The target was a bacterial C4-type zinc ribbon domain-containing protein.

Target sequence: MKSLTEKLLVLQDIEIKLKEIRSEDYLKAGFTINEEKLLEIESYKQKLESEIPPNYLRKFKALFNKYSRAVASVYENTCTNCFSKLPTGIKKPLENELIFCNVCGMILYFP

Starting binder sequence: MSRVRELLAPLLAVYLIVLEGPKGDEELRAEAEREIYEAFEEAARIDDLVEADRVLERRVRAVFARYVLQRRQ

The predicted pose of the binder on its target:
């Protein structure tokens, strides 16, 4: 079972990669999109979104629109989006919880 | 199946969409697909999803770059 943070991380990575494969660079190189497989991925994405509480999904989408990312990993107690150190006592959340960076507001992933 | 492999599989599927796109050198495409699956297997052995995704992304982008260059030759 995926934690809430893991679901959002996968959702983010799918969104980023879909944006990449739809870019003008691929079209100019002669690549096309397999629409049937694209629909399969969009369906998987929708299923994943249905497993996320609506308030968190809304926040995810707002962050993604603002930063082109919504989830930032933590490295050496530091948010990798804004490079601020996390306050003392911040740790990996429970599987149904999220933790946010107090400086930039990104969702934090503890690898 | 490991947790990282399970989480990484949808990302692999996205890259395969593009590989099935252009018609052309079928042998080159088959080799590119094989290398992408090899990249996935390497990445899936990594315990950290973020690092695994970086490995997969780096390896796959290298495959696509060679695929594009060979088609233009």
């Amino acid at each position: 079972m995926k934690s809430l943070t893991e679901k959002l991380l996968v959702l983010q990575d799918i969104e980023i990669k879909l944006k990449e494969i739809r870019s003008e660079d691929y079209l100019k190189a002669g690549f096309t999109i397999n629409e049937e497989k694209l629909l399969e991925i969009e369906s998987y994405k929708q299923k994943l979104e249905s497993e996320i509480p609506p308030n968190y999904l809304r926040k995810f989408k707002a962050l993604f629109n603002k930063y082109s990312r919504a989830v930032a990993s933590v490295y050496e107690n530091t948010c990798t989006n804004c490079f601020s150190k996390l306050p003392t006592g911040i740790k990996k959340p429970l599987e149904n919880e999220l933790i946010f960076c107090n400086v930039c507001g990104m969702i934090l992933y503890f690898p | 199946m490991s947790r990282v492999r399970e989480l990484l599989a949808p990302l692999l599927a996205v890259y395969l969409i593009v590989l099935e796109g252009p018609k052309g050198d079928e042998e080159l495409r088959a080799e590119a697909e094989r290398e992408i699956y090899e990249a996935f297997e390497e990445a899936a052995r990594i315990d950290d999803l973020v690092e695994a995704d970086r490995v997969l992304e780096r390896r796959v982008r290298a495959v696509f770059a060679r695929y594009v260059l060979q088609r233009r030759q």

All structures were predicted, and every binding outcome was computed from them rather than measured.

## Candidate 1

With E6F, V14I and D48T, the binder's predicted affinity fell sharply. V14, in the binder's first helix, had nestled among target I14, K17, L18, I21 and I41. Loop residue D48 had touched target P111, while binder E6 had no stable partner. The variant could not be placed reliably, leaving the cause unresolved, and the starting sequence remained the working design.

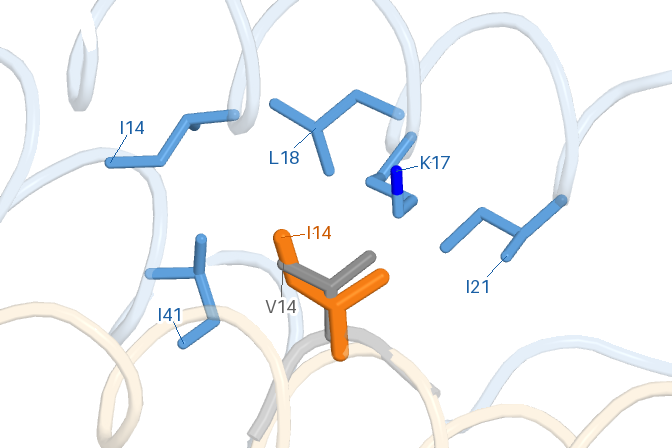
V14I beside target I14, K17, L18, I21 and I41, with the old side chain gray, the new one orange and target residues blue. In every panel, a dashed line is a polar contact in that particular model; the text goes by what most predictions agree on, which may be fewer bonds.

## Candidate 2

For the P22A, K23P and D53N variant, predicted affinity improved greatly. In the loop after the first helix, A22 kept the contact with target F31, and P23 lay against target G30 and F31, where lysine had found no lasting partner. In the third helix, D53 had paired with target K17 but sat near the like-charged target D13. Neutral N53 hydrogen-bonded to D13 and touched target L9, plausibly relieving repulsion. The binder also shifted, and no replacement could be credited alone. All were carried forward.

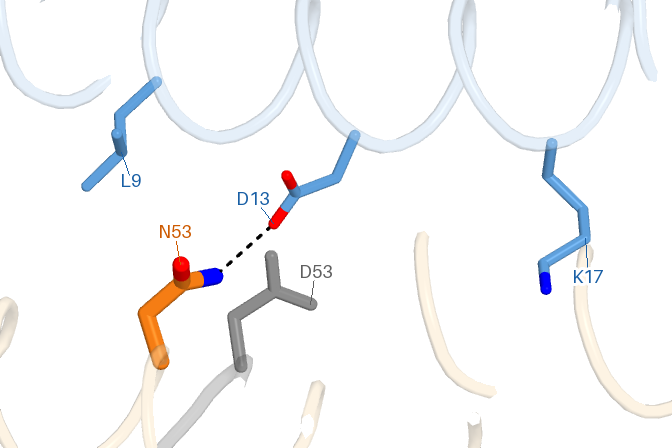
D53N with target L9, D13 and K17.

## Candidate 3

The R71I variant was dropped, as it was predicted to bind worse. Near the binder's C-terminus, R71 had rested against target K28 and A29 and hydrogen-bonded to the K28 backbone. Isoleucine reached only A29, and its inability to donate a side-chain hydrogen bond may explain the loss.

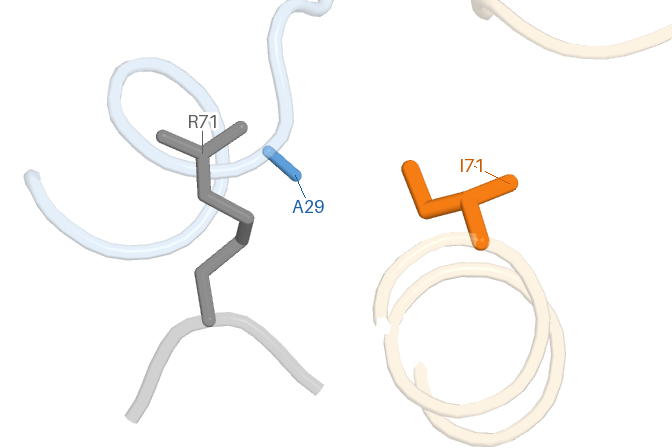
R71I with target A29, the old binder superposed on the new pose.

## Candidate 4

The model indicated that R71P weakened the interface, and it too was set aside. Proline kept no persistent contact with the target. Like the isoleucine result, this suggested that a long hydrogen-bond donor suited the exposed target backbone in this pose.

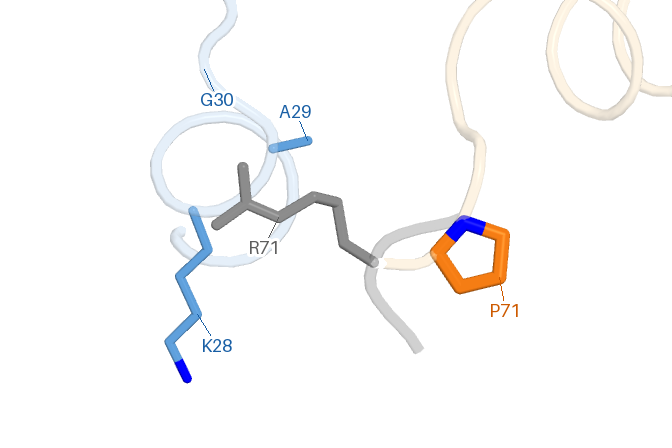
R71P with target K28, A29 and G30.

## Candidate 5

The A13Y variant was expected to bind more weakly than the working design and was not kept. A13, in the first helix, had sat against target Y44. Tyrosine hydrogen-bonded to target E40 instead, while binder I17 lost touch with E40. The ring may have been too bulky for the space alanine occupied.

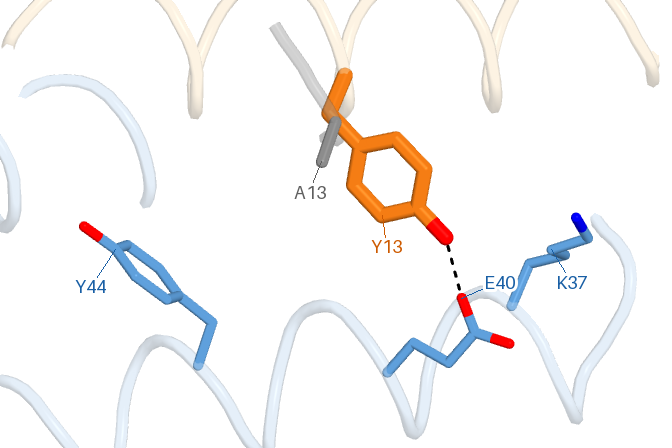
A13Y with target K37, E40 and Y44.

## Candidate 6

The modeled complex suggested that R72D loosened binding considerably, and it was discarded. The binder's tail residue R72 had formed a salt bridge with target D25, whereas aspartate found no partner. Reversing the charge probably removed an attraction that held the tail to this acidic site.

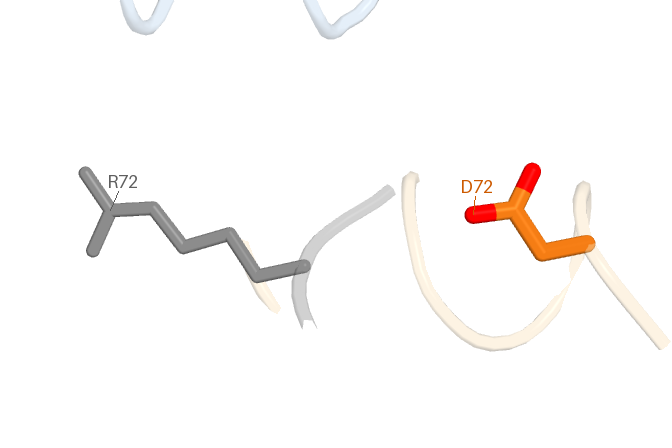
R72D, the old binder superposed on the new pose, with no target residue near enough to draw.

## Candidate 7

With E6D, L7Q and R72K, predicted affinity dropped steeply, and the working design stood. Binder D6 lost the glutamate's faint contact with target K2. Q7 still met target K2 and V10 but, unlike leucine, missed target E6. K72 preserved the salt bridge to target D25. A polar residue against nonpolar V10 was a plausible liability, though its effect was not isolated.

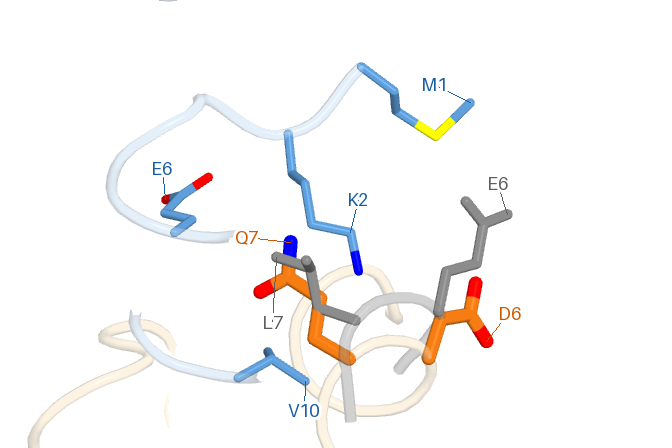
L7Q and E6D with target M1, K2, E6 and V10.

## Candidate 8

For the N53R variant, predicted affinity rose markedly, and it became the working design. Arginine retained the contact with target L9 and replaced the hydrogen bond to target D13 with a salt bridge. Position 53 had thus gone from acidic to neutral to basic, and complementing D13 probably contributed to this gain.

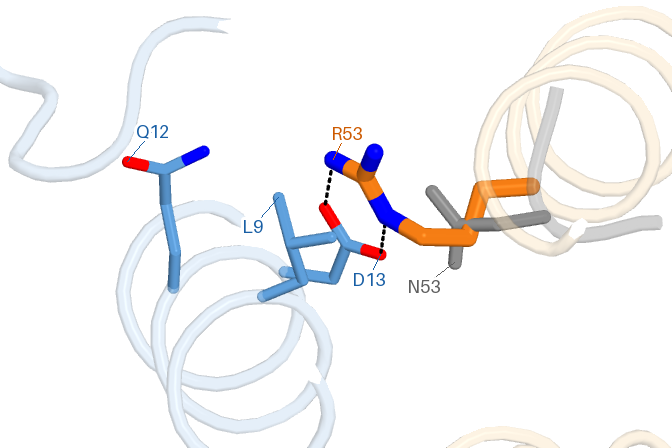
N53R with target L9, Q12 and D13.

## Candidate 9

The I17Y, V18I and R53H variant was rejected, with much worse predicted binding. In the first helix, Y17 added a hydrogen bond to target E40 but lost isoleucine's contact with target Y44. I18 met target K17, I21 and F31, as valine had. Histidine, shorter than arginine and mostly uncharged, touched target L9 and D13 without a salt bridge. Either that loss or the added bulk might have mattered.

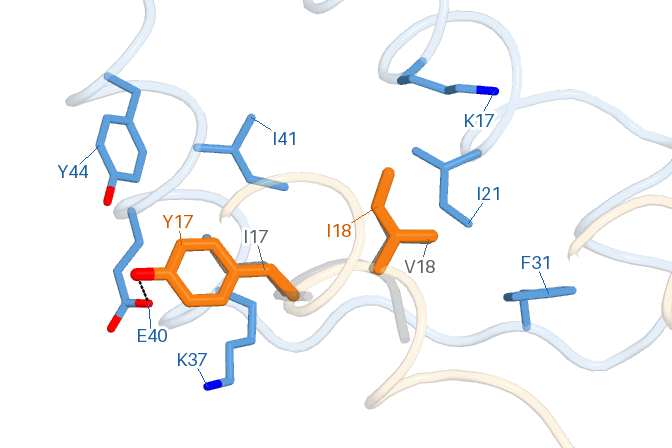
I17Y and V18I with target K17, I21, F31, K37, E40, I41 and Y44.

## Candidate 10

According to the model, V18A left the interface about as strong as before. Alanine only grazed target K17, I21, F31 and I33, so valine's fuller contact apparently contributed little. The working design kept V18.

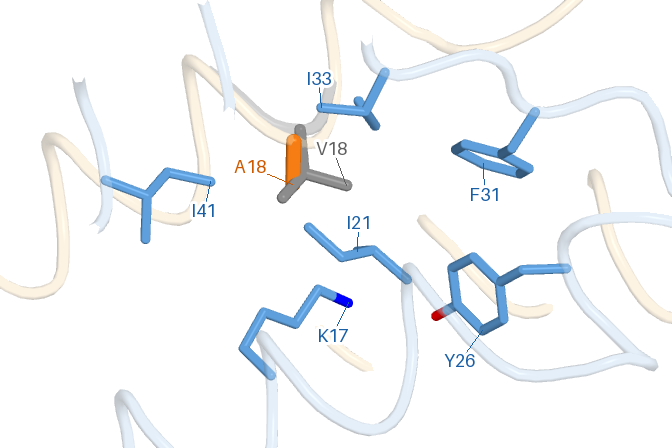
V18A with target K17, I21, Y26, F31, I33 and I41.

## Candidate 11

The V14I variant was expected to bind far more weakly than the working design and was not adopted. Isoleucine kept valine's contacts with target I14 and I41 and added target K17. Nearby, however, binder L11, A13 and I17 lost target I14, Y44 and E40, respectively. The extra carbon may have reseated the helix, although the contacts did not explain so large a decline.

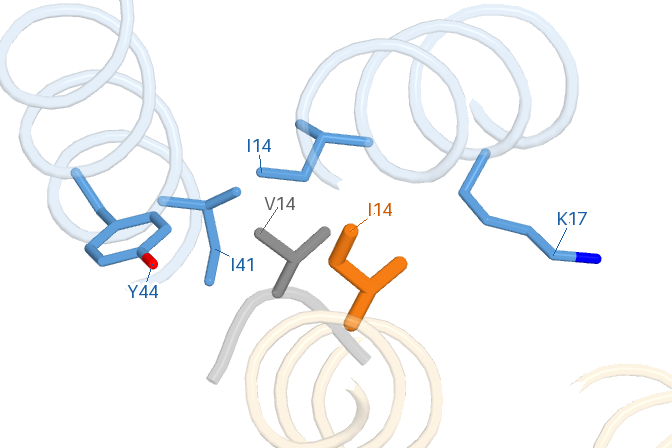
V14I with target I14, K17, I41 and Y44.

## Candidate 12

In the modeled complex, E6D, L7Y and V14T together loosened binding substantially and were not retained. Binder D6 again made no stable contact. Y7 left target K2, E6 and K7, stayed on V10, reached L9 and hydrogen-bonded to D13. T14 exchanged target I14 for K17, bringing a hydroxyl to a largely nonpolar site. The binder shifted as well, obscuring the individual effects.

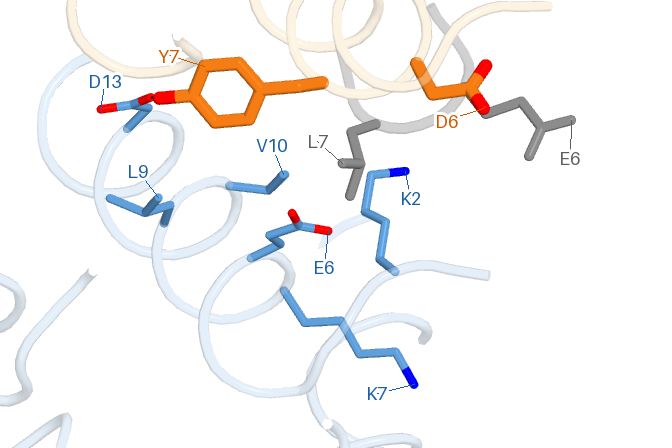
L7Y and E6D with target K2, E6, K7, L9, V10 and D13.

## Candidate 13

With V14W, R53L and F64Y, predicted affinity stayed about level, and the working design was unchanged. Tryptophan spread across target K17, L18, I21, L38 and I41. L53 gave up the salt bridge to target D13, and Y64, in the third helix, lost phenylalanine's contacts with target K17, Y26 and F31. Broader burial may have offset these losses; size alone evidently did not govern position 14.

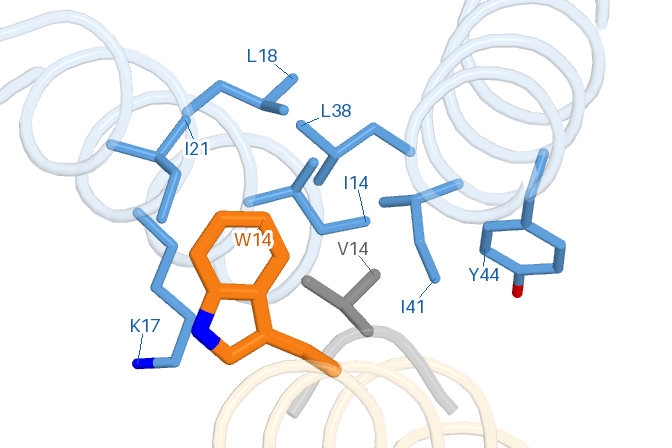
V14W with target I14, K17, L18, I21, L38, I41 and Y44.

## Candidate 14

For the L7R, V18Q and R71P variant, predicted affinity declined severely, and it was abandoned. No dependable complex emerged. Binder L7 had lain against target K2, E6, K7 and V10, and V18 against target K17, I21 and F31, while R71 had already lost its contacts. Polar side chains at the nonpolar sites were possible causes.

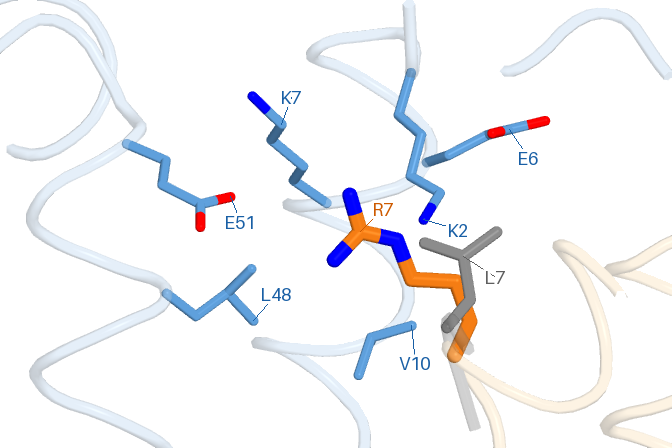
L7R with target K2, E6, K7, V10, L48 and E51.

## Candidate 15

The V18A, R53N and Q70K variant was kept as the working design, being predicted to bind better. A18 touched target I21 and F31 but no longer K17. N53 traded the salt bridge for hydrogen bonds to both target D13 and K17, and binder L11 gained target V10 and K17. Neither glutamine nor lysine at position 70 held a target contact. Because V18A alone had been neutral and asparagine had earlier trailed arginine, the gain seemed to depend on the combination.

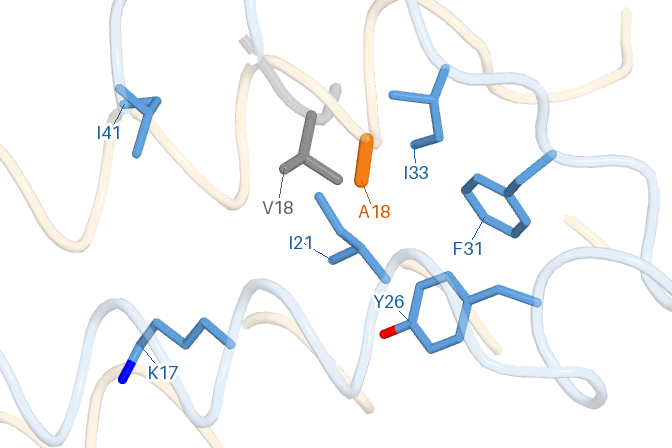
V18A with target K17, I21, Y26, F31, I33 and I41.

## Candidate 16

The model indicated that L7E, V14F and Y15M greatly weakened the interface, and none was carried forward. The binder's position became uncertain, so its new contacts were unknown. The replacements put an acid near target E6 and V10, enlarged the residue facing target L18, I21 and I41, and removed binder Y15's hydrogen bond to target E20. Any of these could have contributed.

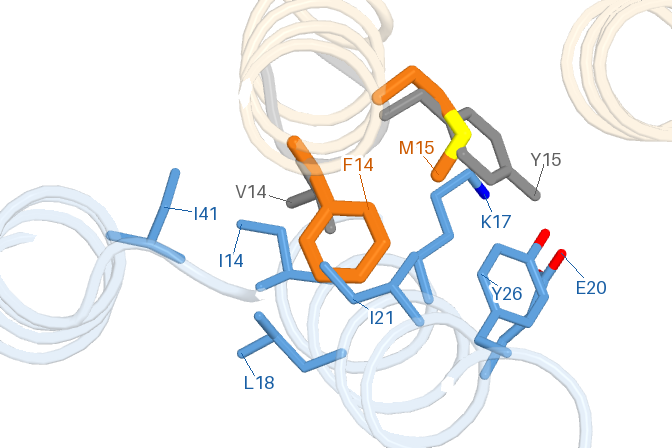
V14F and Y15M with target I14, K17, L18, E20, I21, Y26 and I41, the variant superposed on the earlier pose.

## Candidate 17

The E20I, D48Y and E57M variant was expected to bind much more weakly than the working design and was set aside. Binder I20 still touched target K37 but without a salt bridge. Y48 moved its hydrogen bond from target Y109 to S73, while contacting Y109 and P111. M57, in the third helix, escaped the like charge of target D13 but only brushed target K17, forfeiting another salt bridge. The lost charge pairs were a likely, though unseparated, cause.

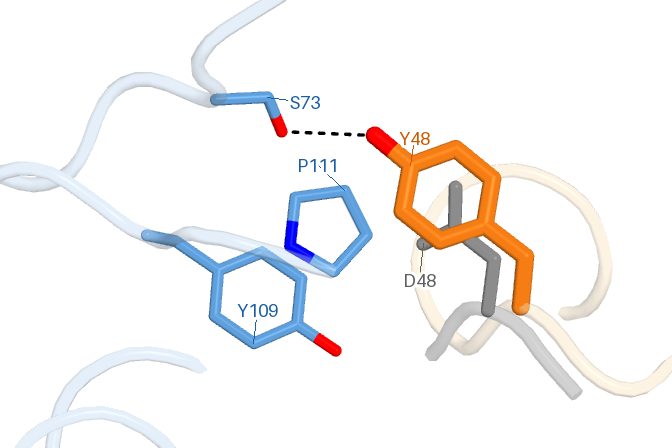
D48Y with target S73, Y109 and P111.

## What the predictions favored

Candidate 15 was the best design overall. It carried V18A, P22A, K23P, D53N and Q70K and was predicted to bind far better than the starting binder.

Final sequence: MSRVRELLAPLLAVYLIALEGAPGDEELRAEAEREIYEAFEEAARIDDLVEANRVLERRVRAVFARYVLKRRQ

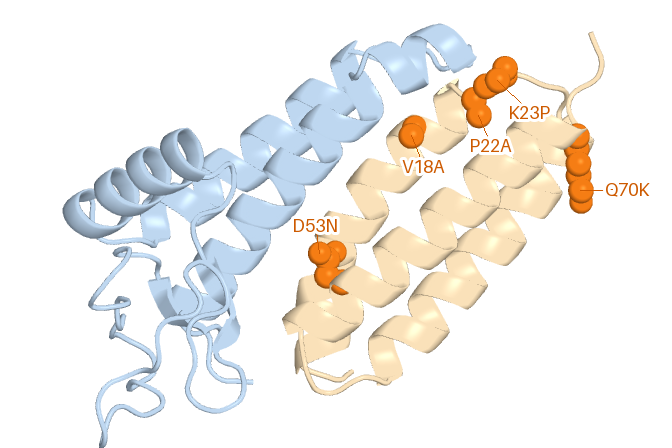
The final complex, with the target pale blue, the binder pale orange and side chains differing from the start as orange spheres.

The predictions favored a first helix presenting nonpolar L7, L11, V14 and I17 to the target surface formed by V10, I14, L18, I21 and I41. Small residues sufficed at binder positions 13 and 18, while A22, P23, F64 and V68 covered target F31. Binder L49 and V50 met target L9, beside the hydrogen bond from D48 to target Y109.

Around this core, the favored design paired binder E20 with target K37, E57 with target K17, and R61 and Y15 with target E20. Position 53 did best with asparagine or arginine facing target D13, depending on the other replacements. In the tail, the predictions preferred arginine at both 71 and 72, where each was tested singly.

The clearest changes to avoid were V14I, A13Y, R71I, R71P and R72D, each of which lowered predicted binding alone. Replacing L7 or removing the acids at binder positions 20 and 57 also looked unfavorable, though only tested in combinations. New hydrogen bonds from introduced tyrosines did not suffice to improve predicted binding.